The target is a bacterial cupin type-2 domain-containing protein.

Target sequence: MDQKRAIIGKAKEVKPLIINNEMTKDVEKRILIGKSNYGAPNFVMRLFTVKPGGYSPRHSHRWEHEIFIVKGKAEVYDGEKYNIVEAGSFIFVPGGIEHQLKNAGDEELEFICVIPTSADEE

Starting minibinder: KRLYDENRIYEVKLKDTNGKVKSVYVRFLPDDTLKIADLKTNEEKKYGKDDLEILDEKKEGDNVKVYIRLKDPDGKIKDYSIIAPAKKNQ

Structure prediction before any mutation:
Amino acid sequence: MDQKRAIIGKAKEVKPLIINNEMTKDVEKRILIGKSNYGAPNFVMRLFTVKPGGYSPRHSHRWEHEIFIVKGKAEVYDGEKYNIVEAGSFIFVPGGIEHQLKNAGDEELEFICVIPTSADEE
Amino acid sequence: KRLYDENRIYEVKLKDTNGKVKSVYVRFLPDDTLKIADLKTNEEKKYGKDDLEILDEKKEGDNVKVYIRLKDPDGKIKDYSIIAPAKKNQ
Repeated sequence: MDQKRAIIGKAKEVKPLIINNEMTKDVEKRILIGKSNYGAPNFVMRLFTVKPGGYSPRHSHRWEHEIFIVKGKAEVYDGEKYNIVEAGSFIFVPGGIEHQLKNAGDEELEFICVIPTSADEE
Repeated sequence: KRLYDENRIYEVKLKDTNGKVKSVYVRFLPDDTLKIADLKTNEEKKYGKDDLEILDEKKEGDNVKVYIRLKDPDGKIKDYSIIAPAKKNQ
């Protein structure tokens, strides 16, 4: 793709993947910027929205996360214990570290999560 | 005895012998059972001892490559590999 100018978009116009399974409750995932939608070569920027009582899986994988809490309050498993964080907090999850984000509040939790493009390959 | 943690949920690329990959959550249980959840479809599957074979485990740095054989309900058998964080030495 031959990009000649910056791409400007709105997150709410990106169709979410809604995730509810044994391990994940009330999560919406939006890939805002990635290889598949704009040819971004290195990073995938994703927006997650988690309803009250919802959570991401408590899991580990070989790639890292860079996370910024946009809105709400999260309970974050850091590999040893849970920590309460709020909007404005950032989290670095090294590869292999078990982690989870749970909505710790009564409003929606929103966070940006950046991963390397290799983590999103299929 | 295993190079990965049992009961831990891993997010991995399930890679077949043709190189095709699918993102899944996997959990290996102590009784030679594997639970797989597909991230895109929310489909969940359980492979018990008669449907799962761990073919090999190879440590690769801080990770382990695990080769598995799965038997689906229709009787088809397929081999896959995954790469997950290795069990910490303690």

Every structure and outcome here is computed, so a prediction rather than an experiment decides how each mutant fares.

## Mutant 1: positions 13 and 44

We begin with two binder edits, lysine 13 to arginine and glutamate 44 to arginine. Lys13 hydrogen-bonds to the target's backbone at Ala119 and Glu121, while Glu44 lies against the target's Asn21 and Glu22.

On this prediction, the pair would make binding much weaker. No reliable bound arrangement emerges, so we have no contacts to explain why. The starting design remains the parent, our best so far.

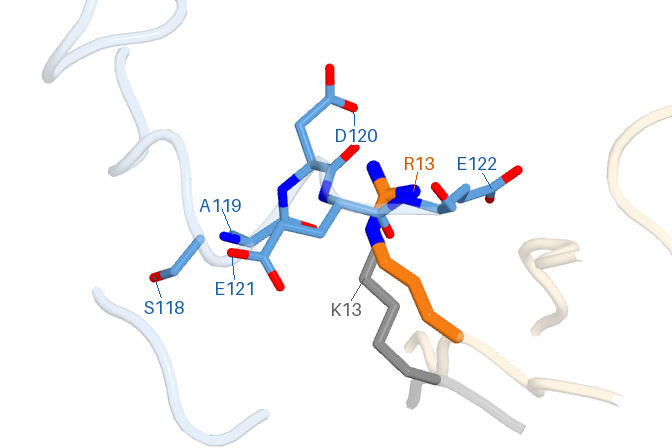
Lysine 13 to arginine, overlaid on the parent's pose near target residues Ser118 to Glu122, with the old side chain gray, the new one orange and the target blue. The close-ups each come from a single predicted structure, whose polar contacts are dashed; the description keeps to bonds found in a majority of the models.

## Mutant 2: positions 10 and 40

Next come tyrosine 10 to histidine and lysine 40 to leucine. Tyr10 grazes the target's Ser60, and Lys40 forms a salt bridge with the target's Glu122.

The thing to know about this pair is that it weakens the predicted interaction. The binder's placement becomes uncertain. Leucine cannot form a salt bridge, which may matter, but either edit could be responsible. We keep the parent.

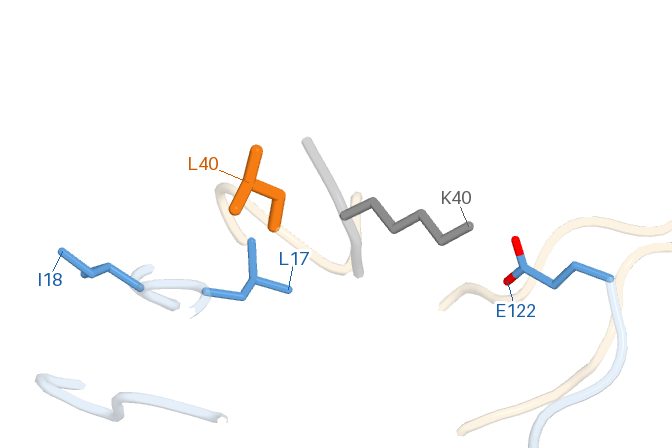
Lysine 40 to leucine, overlaid on the parent's pose near the target's Leu17, Ile18 and Glu122.

## Mutant 3: positions 32 and 44

Now take aspartate 32 to glycine and glutamate 44 to threonine. Asp32 makes no lasting target contact. Glu44 hydrogen-bonds to the backbone of the target's Glu22, with their negative charges close together.

In this mutant, the modelled interaction is greatly strengthened. Thr44 still rests on Glu22, and the binder's Ile9, Lys13 and Tyr25 gain contacts. A neutral threonine plausibly relieves the repulsion, although the earlier arginine mutant suggests that removing the negative charge is no guarantee, and the glycine may contribute. Both edits enter the parent.

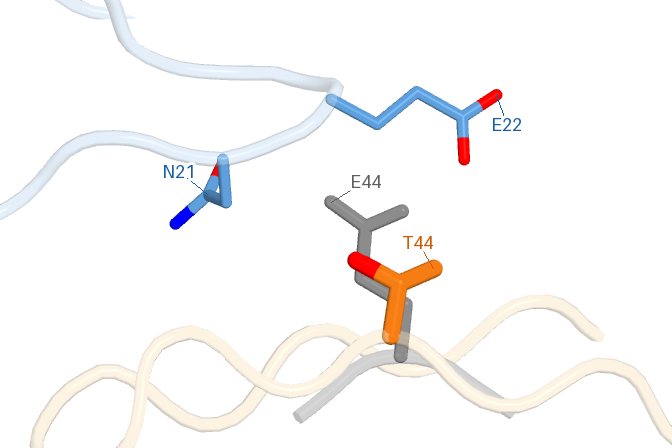
Glutamate 44 to threonine, beside the target's Asn21 and Glu22.

## Mutant 4: positions 13 and 39

Here we have lysine 13 to leucine and leucine 39 to glutamine. Lys13, on the first strand, now forms a salt bridge with the target's Asp120. Leu39, in a loop, brushes the target's Leu17 and Ile19.

These edits are expected to leave the binder better able to bind. Leu13 lies along the target's Ala119, Asp120 and Glu121, while Gln39 meets the target's Ile19 and hydrogen-bonds to its Lys29. These gains may outweigh the salt bridges lost at binder positions 8 and 13. This becomes the parent.

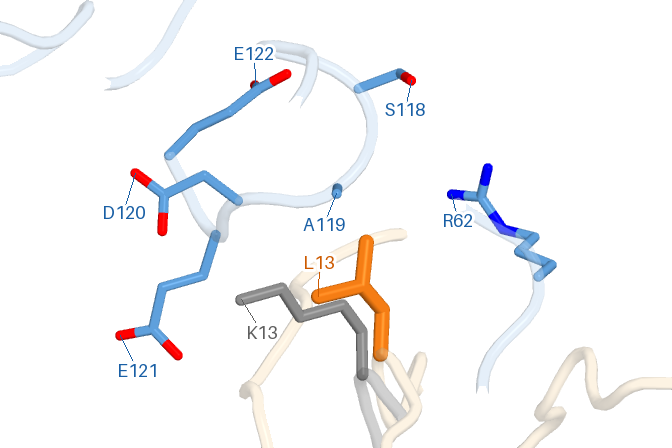
Lysine 13 to leucine, with the target's Arg62 and Ser118 to Glu122.

## Mutant 5: positions 22 and 27

On the second strand, consider lysine 22 to serine and arginine 27 to methionine. The old residues only skim the target's Glu121 and Met23, respectively.

On this prediction, binding would be about the same. Met27 settles against the target's Met23, and Ser22 stays peripheral. Apparently neither positive charge is essential, and the new hydrophobic contact brings no clear net gain. The parent stays.

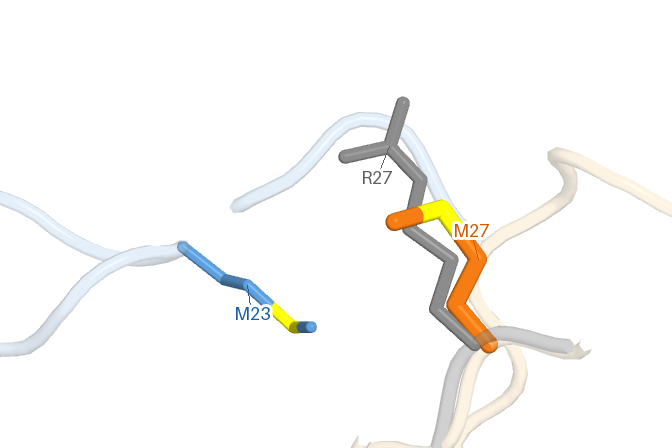
Arginine 27 to methionine, beside the target's Met23.

## Mutant 6: positions 10 and 11

The edits are tyrosine 10 to leucine and glutamate 11 to glutamine. Tyr10 hardly reaches the target's Ser60. Glu11 pairs with that serine backbone to backbone, and lies against the target's His59, His61 and Trp63.

What to know here is that the predicted interaction weakens. Leu10 remains marginal, and Gln11 keeps the backbone bond but loses His59. The target's histidines may prefer an acidic neighbor, though losing the tyrosine could also matter. Neither edit is kept.

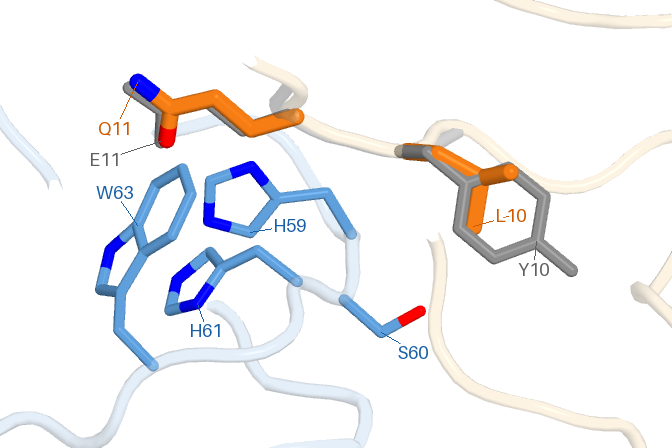
Glutamate 11 to glutamine and tyrosine 10 to leucine, with the target's His59, Ser60, His61 and Trp63.

## Mutant 7: positions 11 and 13

What about glutamate 11 to arginine with leucine 13 to lysine? Glu11 sits on those target histidines, and Leu13 on the target's tail, from Ala119 to Glu121.

In this mutant, the computed interaction is greatly weakened. Arg11 gains a salt bridge to the target's Glu121, but leaves its His59 and approaches its positive Lys29. Lys13 no longer covers Ala119. Repulsion and lost packing probably outweigh the gain, so we stay with the parent.

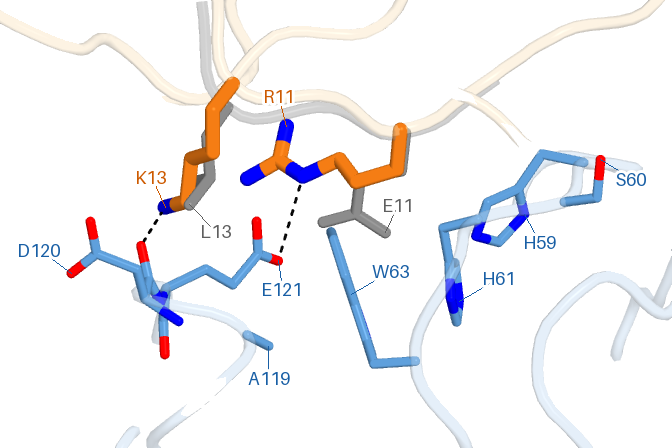
Glutamate 11 to arginine and leucine 13 to lysine, with the target's His59 to His61, Trp63 and Ala119 to Glu121.

## Mutant 8: positions 13 and 85

Next are leucine 13 to tyrosine and proline 85 to threonine. Leu13 contacts the target's tail, and Pro85, on the seventh strand, rests against the target's Ser60, His61 and Gly96.

This mutant is predicted to leave the binder far less able to bind. Tyr13 reaches the target's Trp63 but gives up its Glu121, and Thr85 makes only glancing contact. Losing the proline ring's fit may be costly, as may the extra bulk at 13. The parent is unchanged.

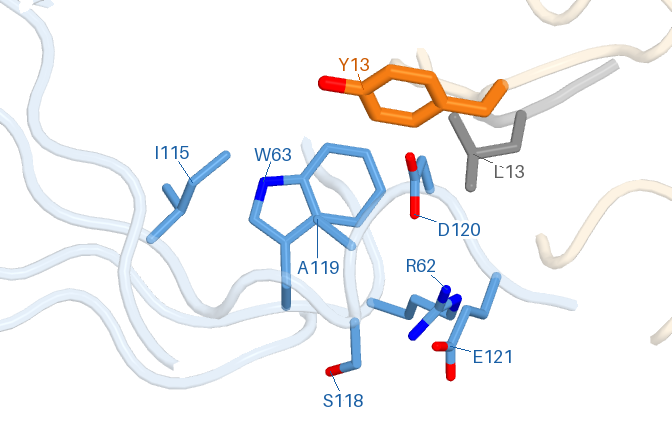
Leucine 13 to tyrosine, near the target's Trp63 and Ser118 to Glu121.

## Mutant 9: positions 13 and 40

Now we pair leucine 13 to glutamine with lysine 40 to leucine. Leu13 covers the target's tail, while Lys40 currently touches the target's Leu17 and forms a salt bridge with its Glu121.

On this prediction, the edits would make binding weaker. Gln13 trades the packing for a hydrogen bond to Glu121's backbone, and Leu40 keeps Leu17 without the bridge. Both changes plausibly loosen the hold on the tail, and neither goes forward.

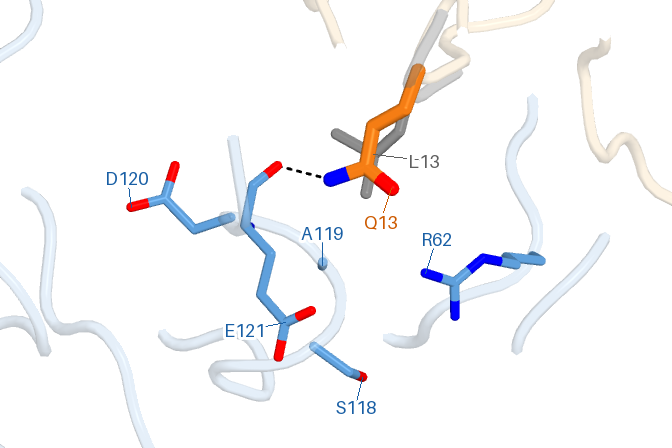
Leucine 13 to glutamine, with the target's Arg62 and Ser118 to Glu121.

## Mutant 10: positions 10 and 39

Take tyrosine 10 to asparagine and glutamine 39 to phenylalanine. Tyr10 grazes the target's Ser60, and Gln39 engages the target's Ile19 and Lys29.

The thing to know is that this pair sharply weakens the predicted interaction. The binder cannot be placed reliably, so contacts offer no explanation. Phenylalanine cannot supply glutamine's hydrogen bond, and Tyr10 might support the binder's own fold. We keep the parent.

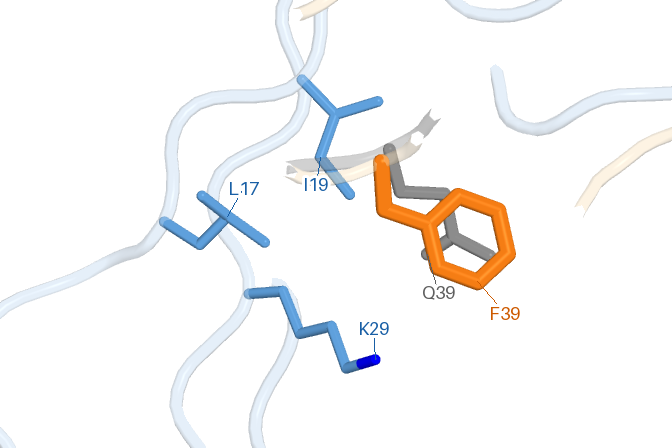
Glutamine 39 to phenylalanine, with the target's Leu17, Ile19 and Lys29.

## Mutant 11: positions 13, 25, 37 and 63

This mutant combines leucine 13 to tryptophan, tyrosine 25 to leucine, alanine 37 to leucine and asparagine 63 to aspartate. Leu13 meets the target's tail, and Tyr25 covers the target's Met23, Pro57 and His59. Ala37 also touches Met23, and Asn63 brushes the target's Arg62.

Here the modelled interaction is weakened. Trp13 spreads along the tail and Asp63 forms a salt bridge with Arg62, but Leu25 loses His59, and Leu37 swaps Met23 for the target's Asn21. Those losses seem to outweigh the gains. The parent stands.

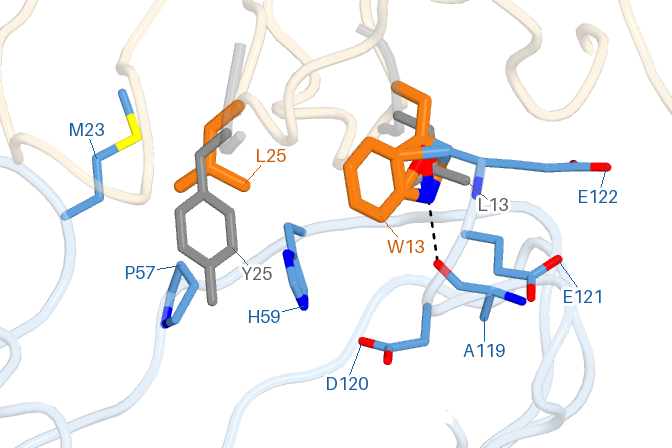
Leucine 13 to tryptophan and tyrosine 25 to leucine, with the target's Met23, Pro57, His59 and Ala119 to Glu122.

## Mutant 12: positions 11 and 39

Consider glutamate 11 to leucine with glutamine 39 to phenylalanine. Glu11 lies on the target's His59, His61 and Trp63, and Gln39 hydrogen-bonds to the target's Lys29.

The pair is expected to leave the binder much less able to bind. Leu11 preserves the old contacts without the charge, while Phe39 finds no stable partner. Losing polar chemistry at either site could explain the drop. Both edits are set aside.

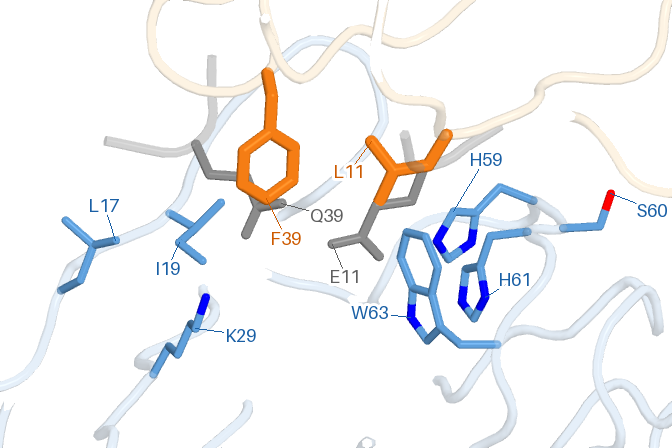
Glutamate 11 to leucine and glutamine 39 to phenylalanine, with the target's Ile19, Lys29, His59, His61 and Trp63.

## Mutant 13: positions 12 and 25

The edits here are valine 12 to alanine and tyrosine 25 to threonine. Val12 skims the target's Trp63, and Tyr25 spans the target's Met23, Pro57 and His59.

On this prediction, binding would be far weaker. There is no dependable complex to inspect. Threonine is probably too short to replace the ring, and trimming both side chains might unsettle the binder's sheet. The parent stays.

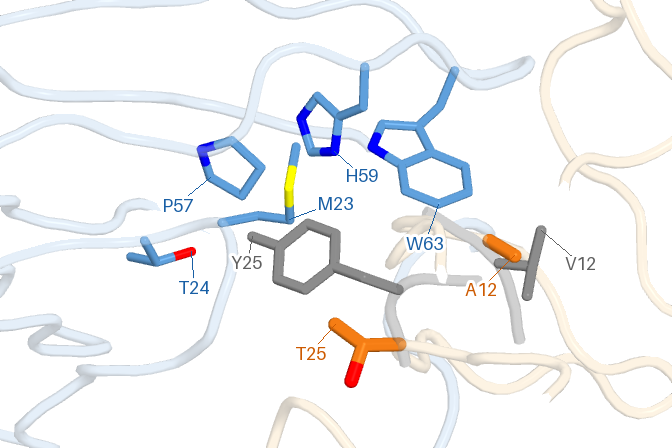
Tyrosine 25 to threonine and valine 12 to alanine, with the target's Met23, Pro57, His59 and Trp63.

## Mutant 14: positions 35 and 63

Now come lysine 35 to phenylalanine and asparagine 63 to tyrosine. Lys35, on the third strand, forms a salt bridge with the target's Glu22, and Asn63 just reaches the target's Arg62.

The point to take away is that the computed interaction weakens greatly. Tyr63 leans on Arg62, but Phe35 scarcely meets the target. The lost salt bridge is the likeliest cause, though it isn't tested alone. We keep neither edit.

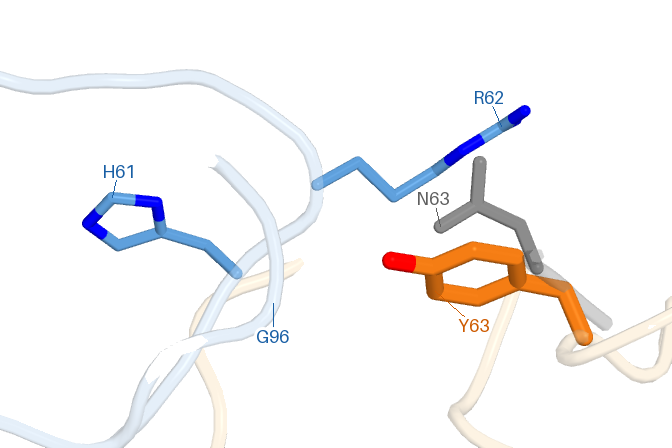
Asparagine 63 to tyrosine, with the target's His61, Arg62 and Gly96.

## Mutant 15: positions 22, 25, 37 and 39

Here we combine lysine 22 to serine, tyrosine 25 to phenylalanine, alanine 37 to valine and glutamine 39 to leucine. Lys22 grazes the target's Glu121, Tyr25 and Ala37 share the target's Met23, and Gln39 contacts the target's Ile19 and Lys29.

In this mutant, the predicted interaction is strengthened. Phe25 keeps the tyrosine's contacts, so the hydroxyl looks dispensable. Val37 holds Met23 and adds the target's Asn21, which also gains a hydrogen bond from the binder's Asn42. Ser22 and Leu39 make little or no contact. A closer fit around Met23 may be the reason, but no edit is isolated. All four enter the parent.

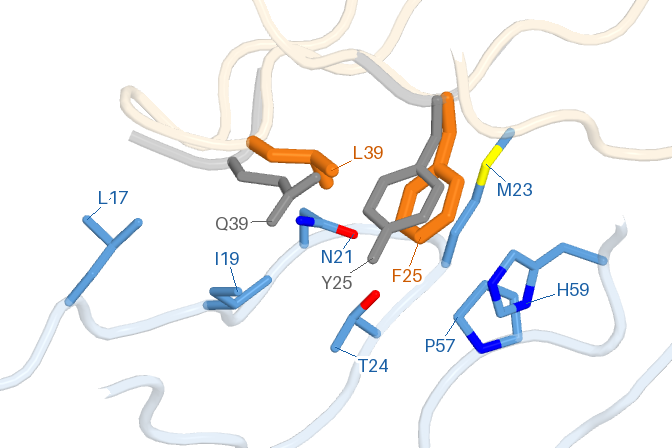
Tyrosine 25 to phenylalanine and glutamine 39 to leucine, with the target's Ile19, Asn21, Met23, Pro57 and His59.

## Mutant 16: positions 25 and 44

Take phenylalanine 25 to tryptophan and threonine 44 to leucine. Phe25 covers the target's Met23, Pro57 and His59, while Thr44 now only brushes the target's Glu22.

These edits are predicted to leave the binder less able to bind. Trp25 keeps the same partners and Leu44 rests on Glu22, but the binder's Arg27 loses Met23, and its Pro85 loses the target's Arg62. The added bulk may nudge the binder out of place. Neither edit is kept.

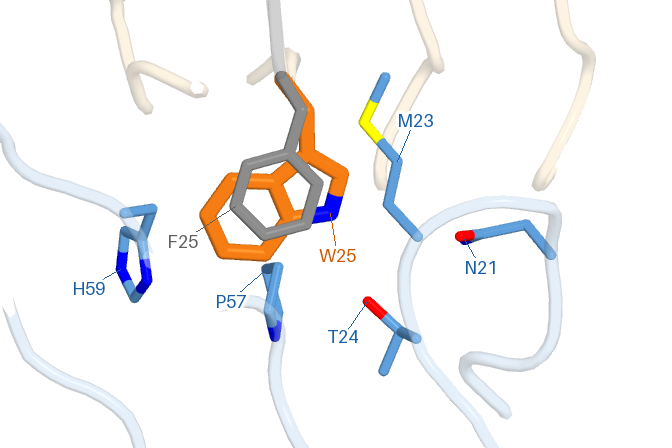
Phenylalanine 25 to tryptophan, with the target's Asn21, Met23, Pro57 and His59.

## What this target wants

The best design overall is mutant 15, predicted to bind far better than the start. It carries Leu13, Ser22, Phe25, Gly32, Val37 and Thr44, with position 39 back at its original leucine.

Final sequence: KRLYDENRIYEVLLKDTNGKVSSVFVRFLPDGTLKIVDLKTNETKKYGKDDLEILDEKKEGDNVKVYIRLKDPDGKIKDYSIIAPAKKNQ

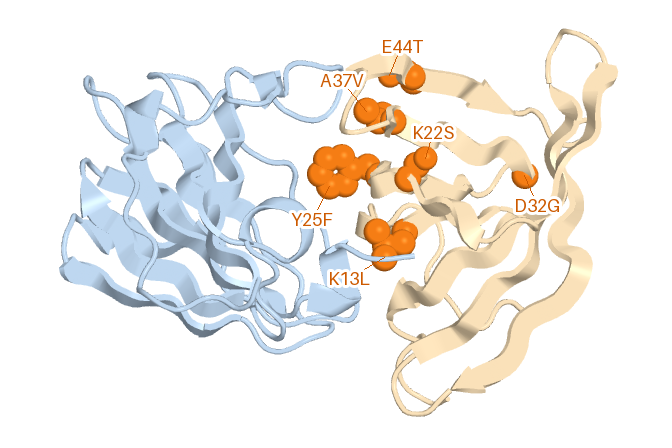
The final complex, with the target pale blue, the binder pale orange and side chains that differ from the start as orange spheres.

The predictions favor a binder whose Ile9 and Glu11 pair with the backbone of the target's Ser60, with the glutamate side chain beside the target's histidines. They favor phenylalanine or tyrosine at 25 over the target's Met23, Pro57 and His59, a small hydrophobic residue at 37, and leucine at 13 against the target's tail.

Around that center, they favor a positive Lys35 and a small, neutral residue at 44 near the target's Glu22. Asn42 supplies hydrogen bonds along the target's Ile18 to Asn21, and Pro85 fits against the target's Ser60 to Arg62.

Most of these preferences are inferred from combined edits. With that caution, the predictions argue against replacing the binder's Tyr10, Glu11, Lys35, Lys40 or Pro85, putting polar or bulky aromatic residues at 13, and removing or enlarging the ring at 25.